The target was the single-stranded DNA-binding protein from Moraxella.

Target sequence: MKMLVESINRVKRSGKSKNGNDYTIDVTEVVVKVPYDNADGFGSKFITYPYGKSDNFEKLQTLRGKLPIELDIELGSELNQYSQPVTVVNDIKLPTVKTA

Starting minibinder sequence: SKEELKEEKKKLKKDMKKLFRELYSEKGMSIQQILEYFYNKYISGANPEVKYVSLTNLVDIFEEVIDEVEDE

Folding the sequences together gives this model.
Amino acid sequence: MKMLVESINRVKRSGKSKNGNDYTIDVTEVVVKVPYDNADGFGSKFITYPYGKSDNFEKLQTLRGKLPIELDIELGSELNQYSQPVTVVNDIKLPTVKTA
Amino acid sequence: SKEELKEEKKKLKKDMKKLFRELYSEKGMSIQQILEYFYNKYISGANPEVKYVSLTNLVDIFEEVIDEVEDE
């Protein structure tokens, strides 16, 4: 579906606590702007969707300086460790660069 | 604003600290599992609970919470 992409972010971090517990986060974030209009409010809201890991950020570097733009985005559902559905980006169809 | 971000971080840290103790001590979740839970609760999806705090800010606060809880 076509969505207005406002920003693309990468977060890749890891750490170890004092007690030796490890954590890591490696995500590409796609932030979209969605209009809403209902009885309780209207305007736009921003929704953050994960799009895989930081290697996906490299695929999107060609968009640097071109946001916001509409992109063709395939959303999907994944289950987290609590069997709860979370919405993710499965694929982004990049625009064809046409040089005149 | 910067003021709204500072206030949101303060409230978020209090909430995360309370939840971290519950999830870590009572439910036996790993630190990795708790980070994923916080990401999905606060940042990602259609109903994020924060307006101004970025994922980078969330991870910074998460590290502070771990350190403080482990020192207790």

All structures and effects on binding described here are computed estimates, and none has been tested experimentally.

The first trial made the replacement T56->R in the binder's helix 3, and the variant was predicted to bind about as well as the starting design. The backbone of T56 had hydrogen-bonded to target R13, whereas the arginine only grazed target V11 and R13. Losing that bond carried no evident cost, and the starting design remained the running best.

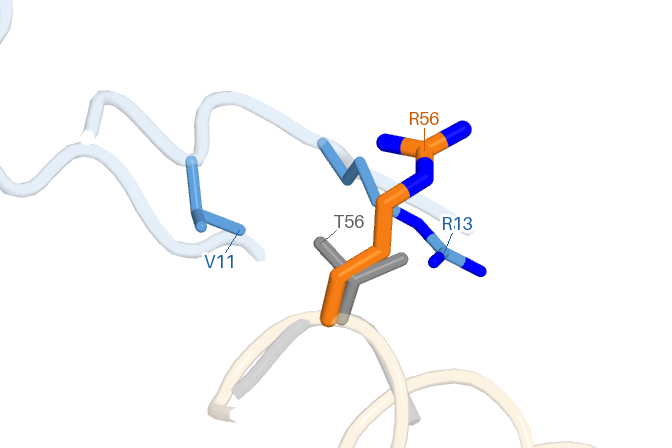
T56->R beside target V11 and R13, with the old side chain in gray, the new one in orange and target residues in blue. Here and below, any dashes link polar atoms that lie close in one sampled model; the text goes by what most predictions agree on, which may be fewer bonds.

E63->V, also in helix 3, lowered the predicted affinity relative to the running best. The glutamate had formed a salt bridge with target R13 and both hydrogen-bonded to and rested against target Y23. Valine kept only the nonpolar contact with the ring, suggesting that the carboxylate was the valuable part.

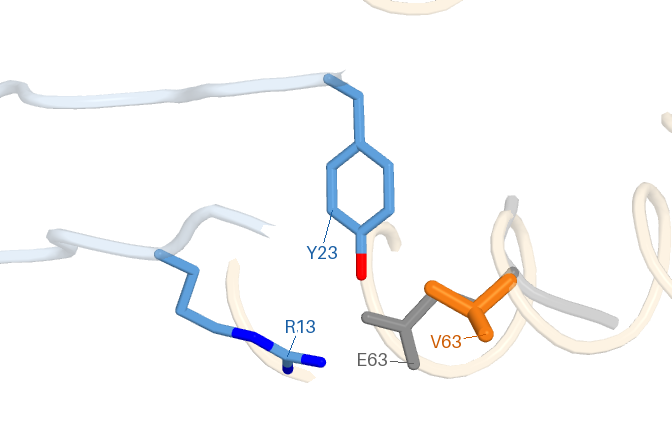
E63->V with target R13 and Y23.

For L35->S, in helix 2, the prediction was a large loss of affinity. Leucine had lain against target Y23; serine touched target I25 instead, and binder F62 also lost Y23. A small polar side chain was probably a poor substitute for leucine against this aromatic surface.

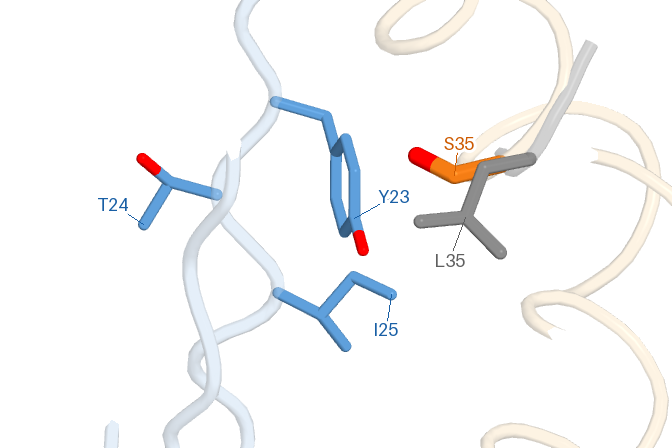
L35->S with target Y23, T24 and I25.

When I31->N + E36->A, both in helix 2, was set against the running best, its modeled binding was inferior. N31 kept the isoleucine's contacts with target N21 and Y23 and added hydrogen bonds to N21, while A36 gave up a marginal contact with target Q81. Elsewhere, binder Y24, M29 and Q33 lost interactions with target N21, Y82 and Q81, respectively, which may have outweighed the new bonds.

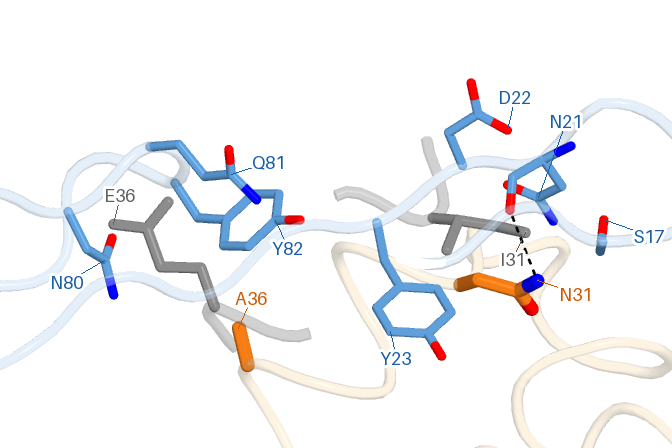
I31->N + E36->A with target residues including N21, Y23 and Q81.

The S44->A variant, altered in the loop after helix 2, was predicted to be a stronger binder and became the running best. Serine and alanine alike only skimmed target T48 and P50, so the local contacts did not explain the gain. Any benefit may have been indirect, since binder Y39, D67 and E70 gained interactions with target E29, K18 and N21, respectively.

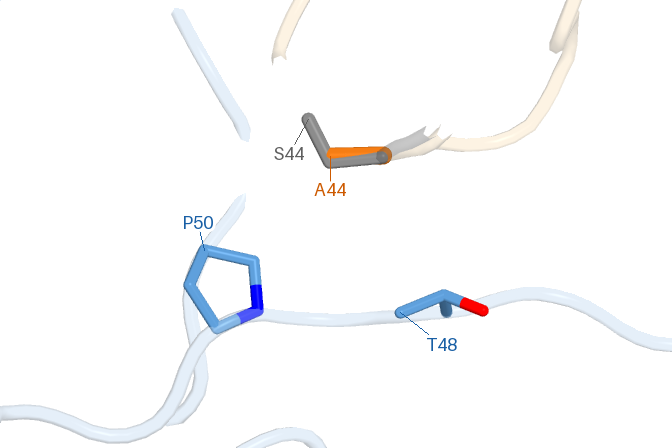
S44->A beside target T48 and P50.

M29->I + F62->V was expected to make the binder less potent than the running best. In the loop before helix 2, isoleucine preserved the methionine's contact with target Y82. In helix 3, valine no longer reached target Y23 as phenylalanine had. That made position 62 the likelier cause, though the pair was not separated.

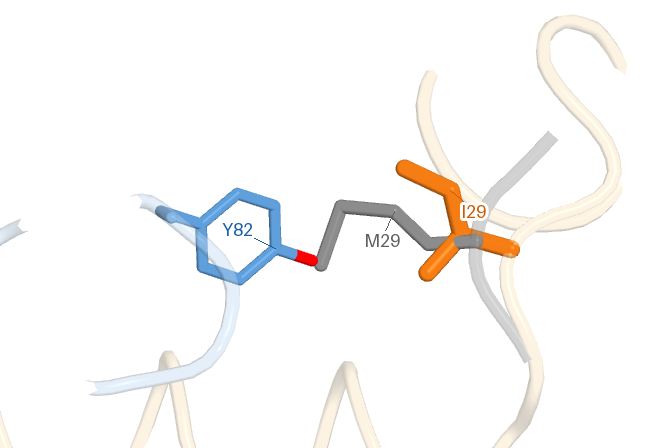
M29->I beside target Y82.

With I43->F + D71->F came a large predicted drop in affinity. At the end of helix 2, isoleucine had sat against target T48, which phenylalanine merely brushed. In helix 3, F71 still touched target K18 but could not reproduce the aspartate's salt bridge. Binder Y39 also lost its hold on target E29, so several losses could have contributed.

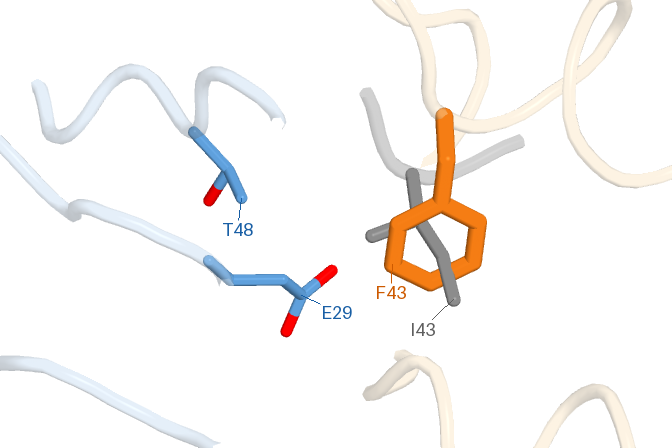
I43->F with target E29 and T48.

Against the running best, the computed binding of D60->N + F62->M, both in helix 3, was far inferior. Asparagine reduced the salt bridge with target R13 to a neutral hydrogen bond, and methionine made no lasting contact where phenylalanine had met target Y23. Binder T56 and I66 also let go of R13 and Y23, respectively, so both sites appeared to suffer.

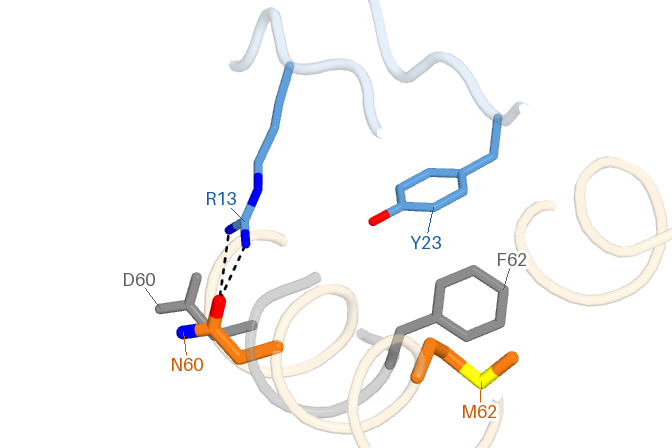
D60->N + F62->M with target R13 and Y23.

The L35->N + N40->G variant was predicted to be a much weaker binder. N35 traded the leucine's contact with target Y23 for a hydrogen bond to the backbone of target T24, and G40 all but lost the asparagine's contact with target V86. Glycine may also have loosened helix 2, so the loss could not be assigned to position 35 alone.

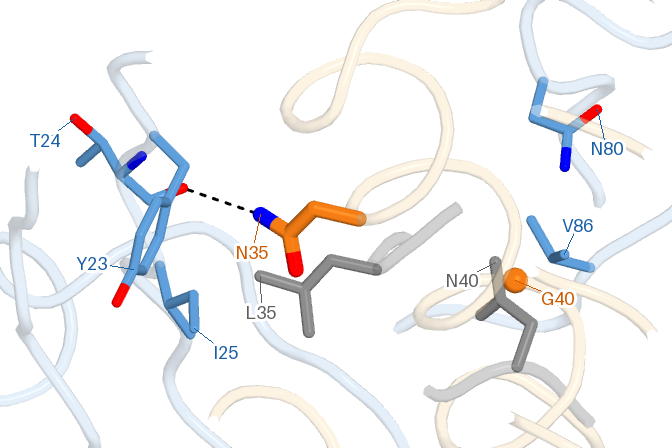
L35->N + N40->G with target residues including Y23, T24 and V86.

L35->Y on its own left the binder far less potent in the prediction. Like serine, tyrosine contacted target I25 instead of Y23, and binder L55 lost its own contact with I25. With both a smaller and a larger side chain faring badly, leucine's particular shape seemed to matter.

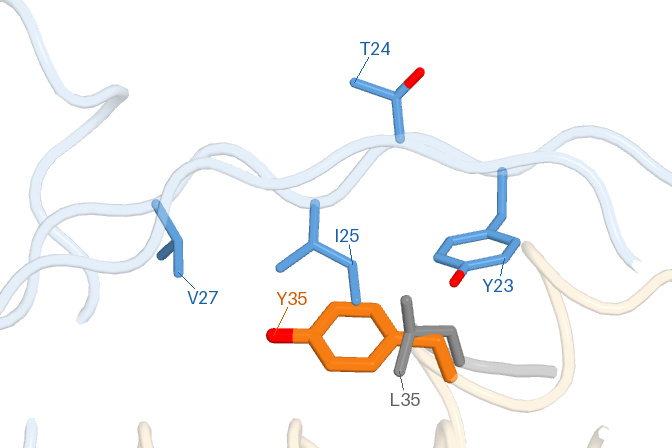
L35->Y with target Y23, T24, I25 and V27.

For L35->F + D67->S, the modeled affinity fell. F35 likewise exchanged target Y23 for I25, and in helix 3, S67 dropped the aspartate's contact with target K18. Hydrophobicity alone was apparently not enough at position 35, where every replacement tried had lost Y23, although the second replacement clouded this comparison.

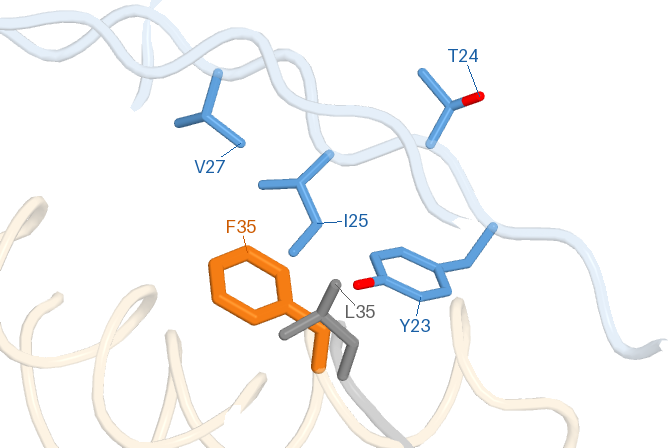
L35->F with target Y23, T24, I25 and V27.

Compared with the running best, F62->L + D67->S showed inferior predicted binding. Leucine, like valine and methionine before it, failed to keep the phenylalanine's contact with target Y23, and serine again lost target K18. An aromatic ring may have suited position 62 better, but that position was never changed alone.

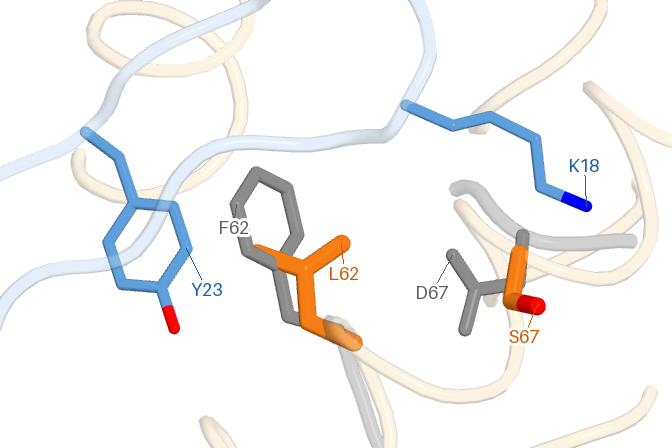
F62->L + D67->S with target K18 and Y23.

The Q33->K + A46->E variant was modeled as a stronger binder and was carried forward. In helix 2, K33 stayed against target Q81, now hydrogen-bonding through its backbone rather than its side chain. In the following loop, alanine had scarcely reached target I47, whereas glutamate lay along I47 and Y49 and hydrogen-bonded to Y49. This added strand contact was a plausible source of the gain, though neither replacement was tested alone.

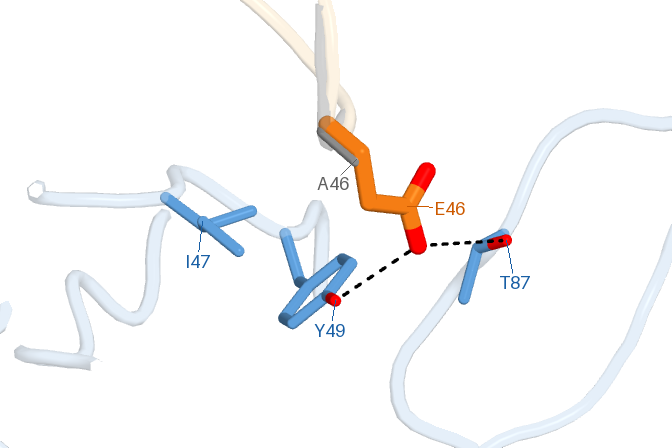
A46->E with target I47, Y49 and T87.

M29->I + V59->Y was predicted to render the binder much less potent than the new running best. I29 again retained target Y82. In helix 3, valine had sat against target R13 and Y23; tyrosine left Y23, spread across V11, R13 and I25, and hydrogen-bonded to target E29. Its bulk may have disturbed the fit, as binder Y24 and E46 lost their hydrogen bonds to target N21 and Y49.

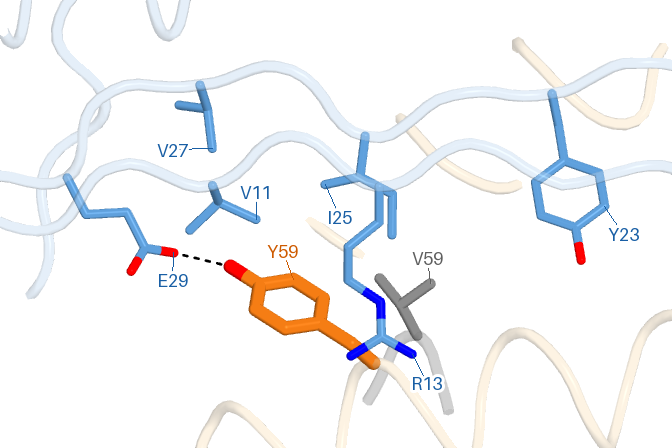
V59->Y with target V11, R13, Y23, I25, V27 and E29.

T56->N + V59->I, in helix 3, brought a predicted gain in affinity and became the running best. N56 kept the backbone hydrogen bond to target R13, added another from its side chain and touched target V11. Isoleucine, only a little larger than valine, preserved the contacts with target R13 and Y23. Binder L35 gained target I25, while F62 lost Y23. Either replacement, or both, could have been responsible.

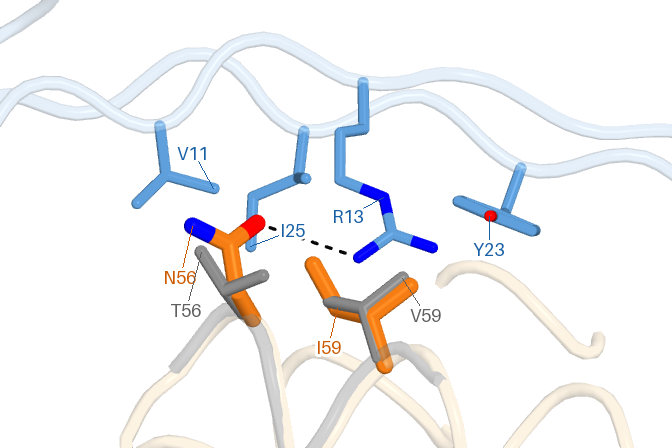
T56->N + V59->I with target V11, R13, Y23 and I25.

Set against this running best, Q32->S + A44->S was indistinguishable in computed binding and was not kept. In helix 2, S32 maintained the glutamine's hydrogen bond to the backbone of target T24 and also touched Y23, so a shorter polar side chain seemed sufficient. The restored S44 remained at the fringe of target T48 and P50.

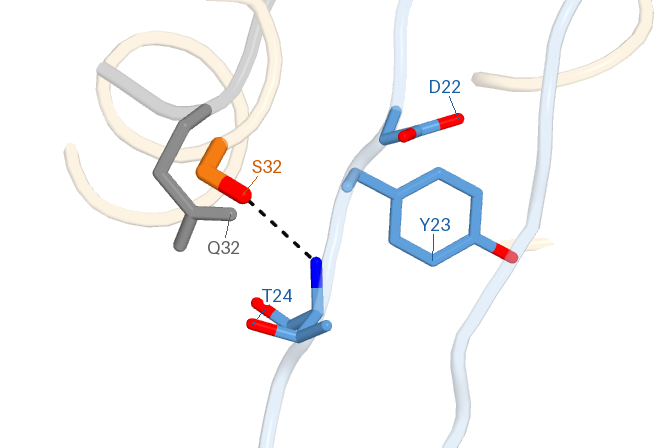
Q32->S with target D22, Y23 and T24.

The E36->W + A44->S variant was predicted to be an equivalent binder, leaving the running best unchanged. Glutamate had hardly touched target Q81, and tryptophan reached target I25 instead, while position 44 stayed peripheral. The new hydrophobic contact brought no net benefit, though it might have offset a cost of restoring serine.

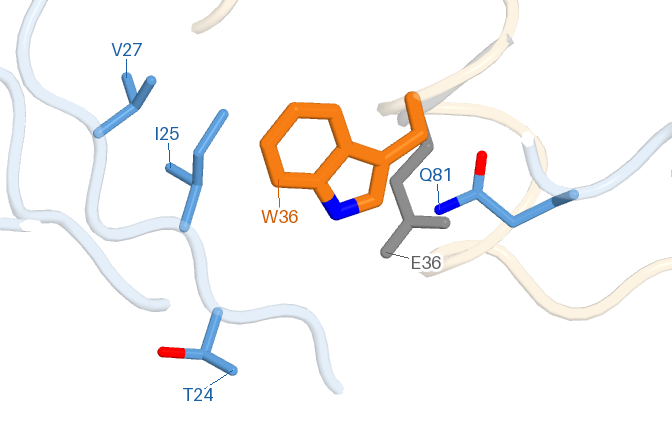
E36->W with target T24, I25, V27 and Q81.

D67->S alone was expected to leave the binder equally potent, and it was not retained. Both side chains made only glancing contact with target K18, although binder E70 lost a hydrogen bond to the backbone of target N19. This hinted that the earlier losses involving S67 owed more to the replacements at positions 35 and 62, albeit in a different background.

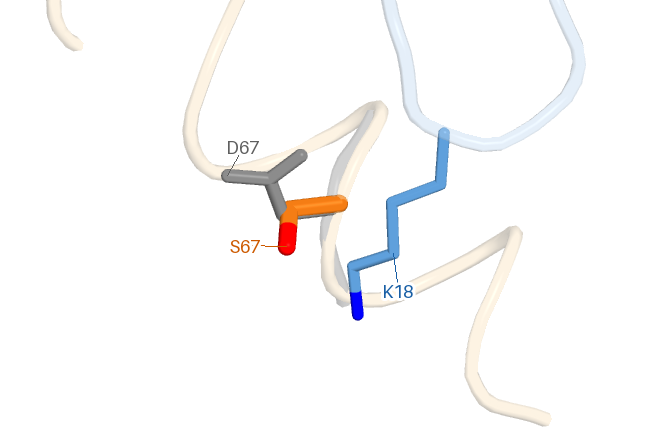
D67->S beside target K18.

For Y24->N + A44->Q, the prediction was a loss of affinity. From helix 1, tyrosine had leaned against and hydrogen-bonded to target N21, which the shorter asparagine no longer held. Q44 was as marginal to target T48 and P50 as alanine had been, but nearby binder E46 lost target Y49. Either change could have accounted for the result.

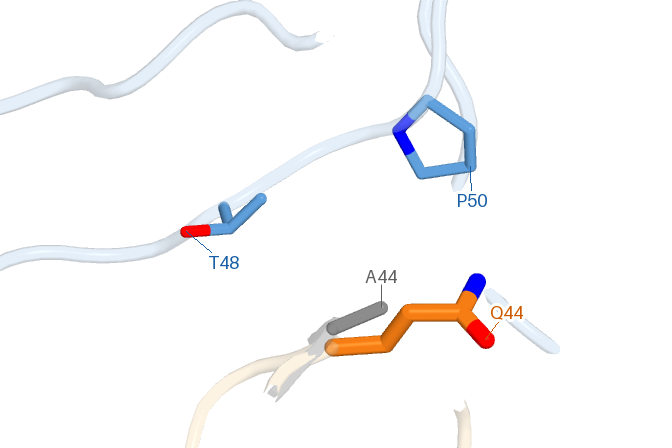
A44->Q beside target T48 and P50.

The best design overall carried Q33->K + S44->A + A46->E + T56->N + V59->I. It had a confidently modeled interface and was predicted to bind far better than the starting design.

Final sequence: SKEELKEEKKKLKKDMKKLFRELYSEKGMSIQKILEYFYNKYIAGENPEVKYVSLNNLIDIFEEVIDEVEDE

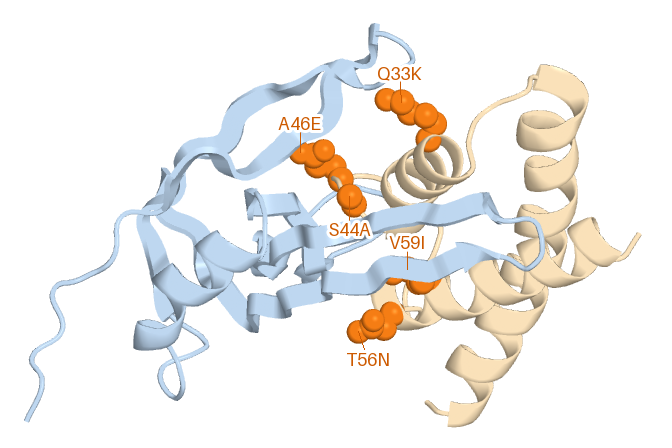
The whole final complex, with the target in pale blue, the binder in pale orange and side chains that differ from the start as orange spheres.

The predictions favored a closely fitted hydrophobic patch over target Y23 and I25, with binder I31, L35 and I59 against Y23, and L35 and L55 against I25. Leucine was preferred to every alternative tried at position 35, and position 59 appeared to suit a modest branched side chain. Keeping F62 was also favored, though its contact with Y23 was absent from the final model. Beside this patch, target R13 was best served by acidic side chains at binder positions 60 and 63 and a hydrogen-bonding asparagine at 56, with the clearest evidence for E63.

Around the edges, the favored design held target N21 with Y24, the S17 to N21 stretch with E70, K18 with D71, and E29 with Y39. Along the target's I47 to P50 strand it used I43, a small A44, a backbone hydrogen bond from G45 and a glutamate at 46 reaching Y49. Much of this support came from paired replacements or from contacts alone, while binder positions 32, 36 and 67 looked tolerant in the late trials. The predictions argued against polar or aromatic side chains at 35, a bulky ring at 59, removing the charges that paired with target R13 and K18, and gaining new contacts at the expense of established ones.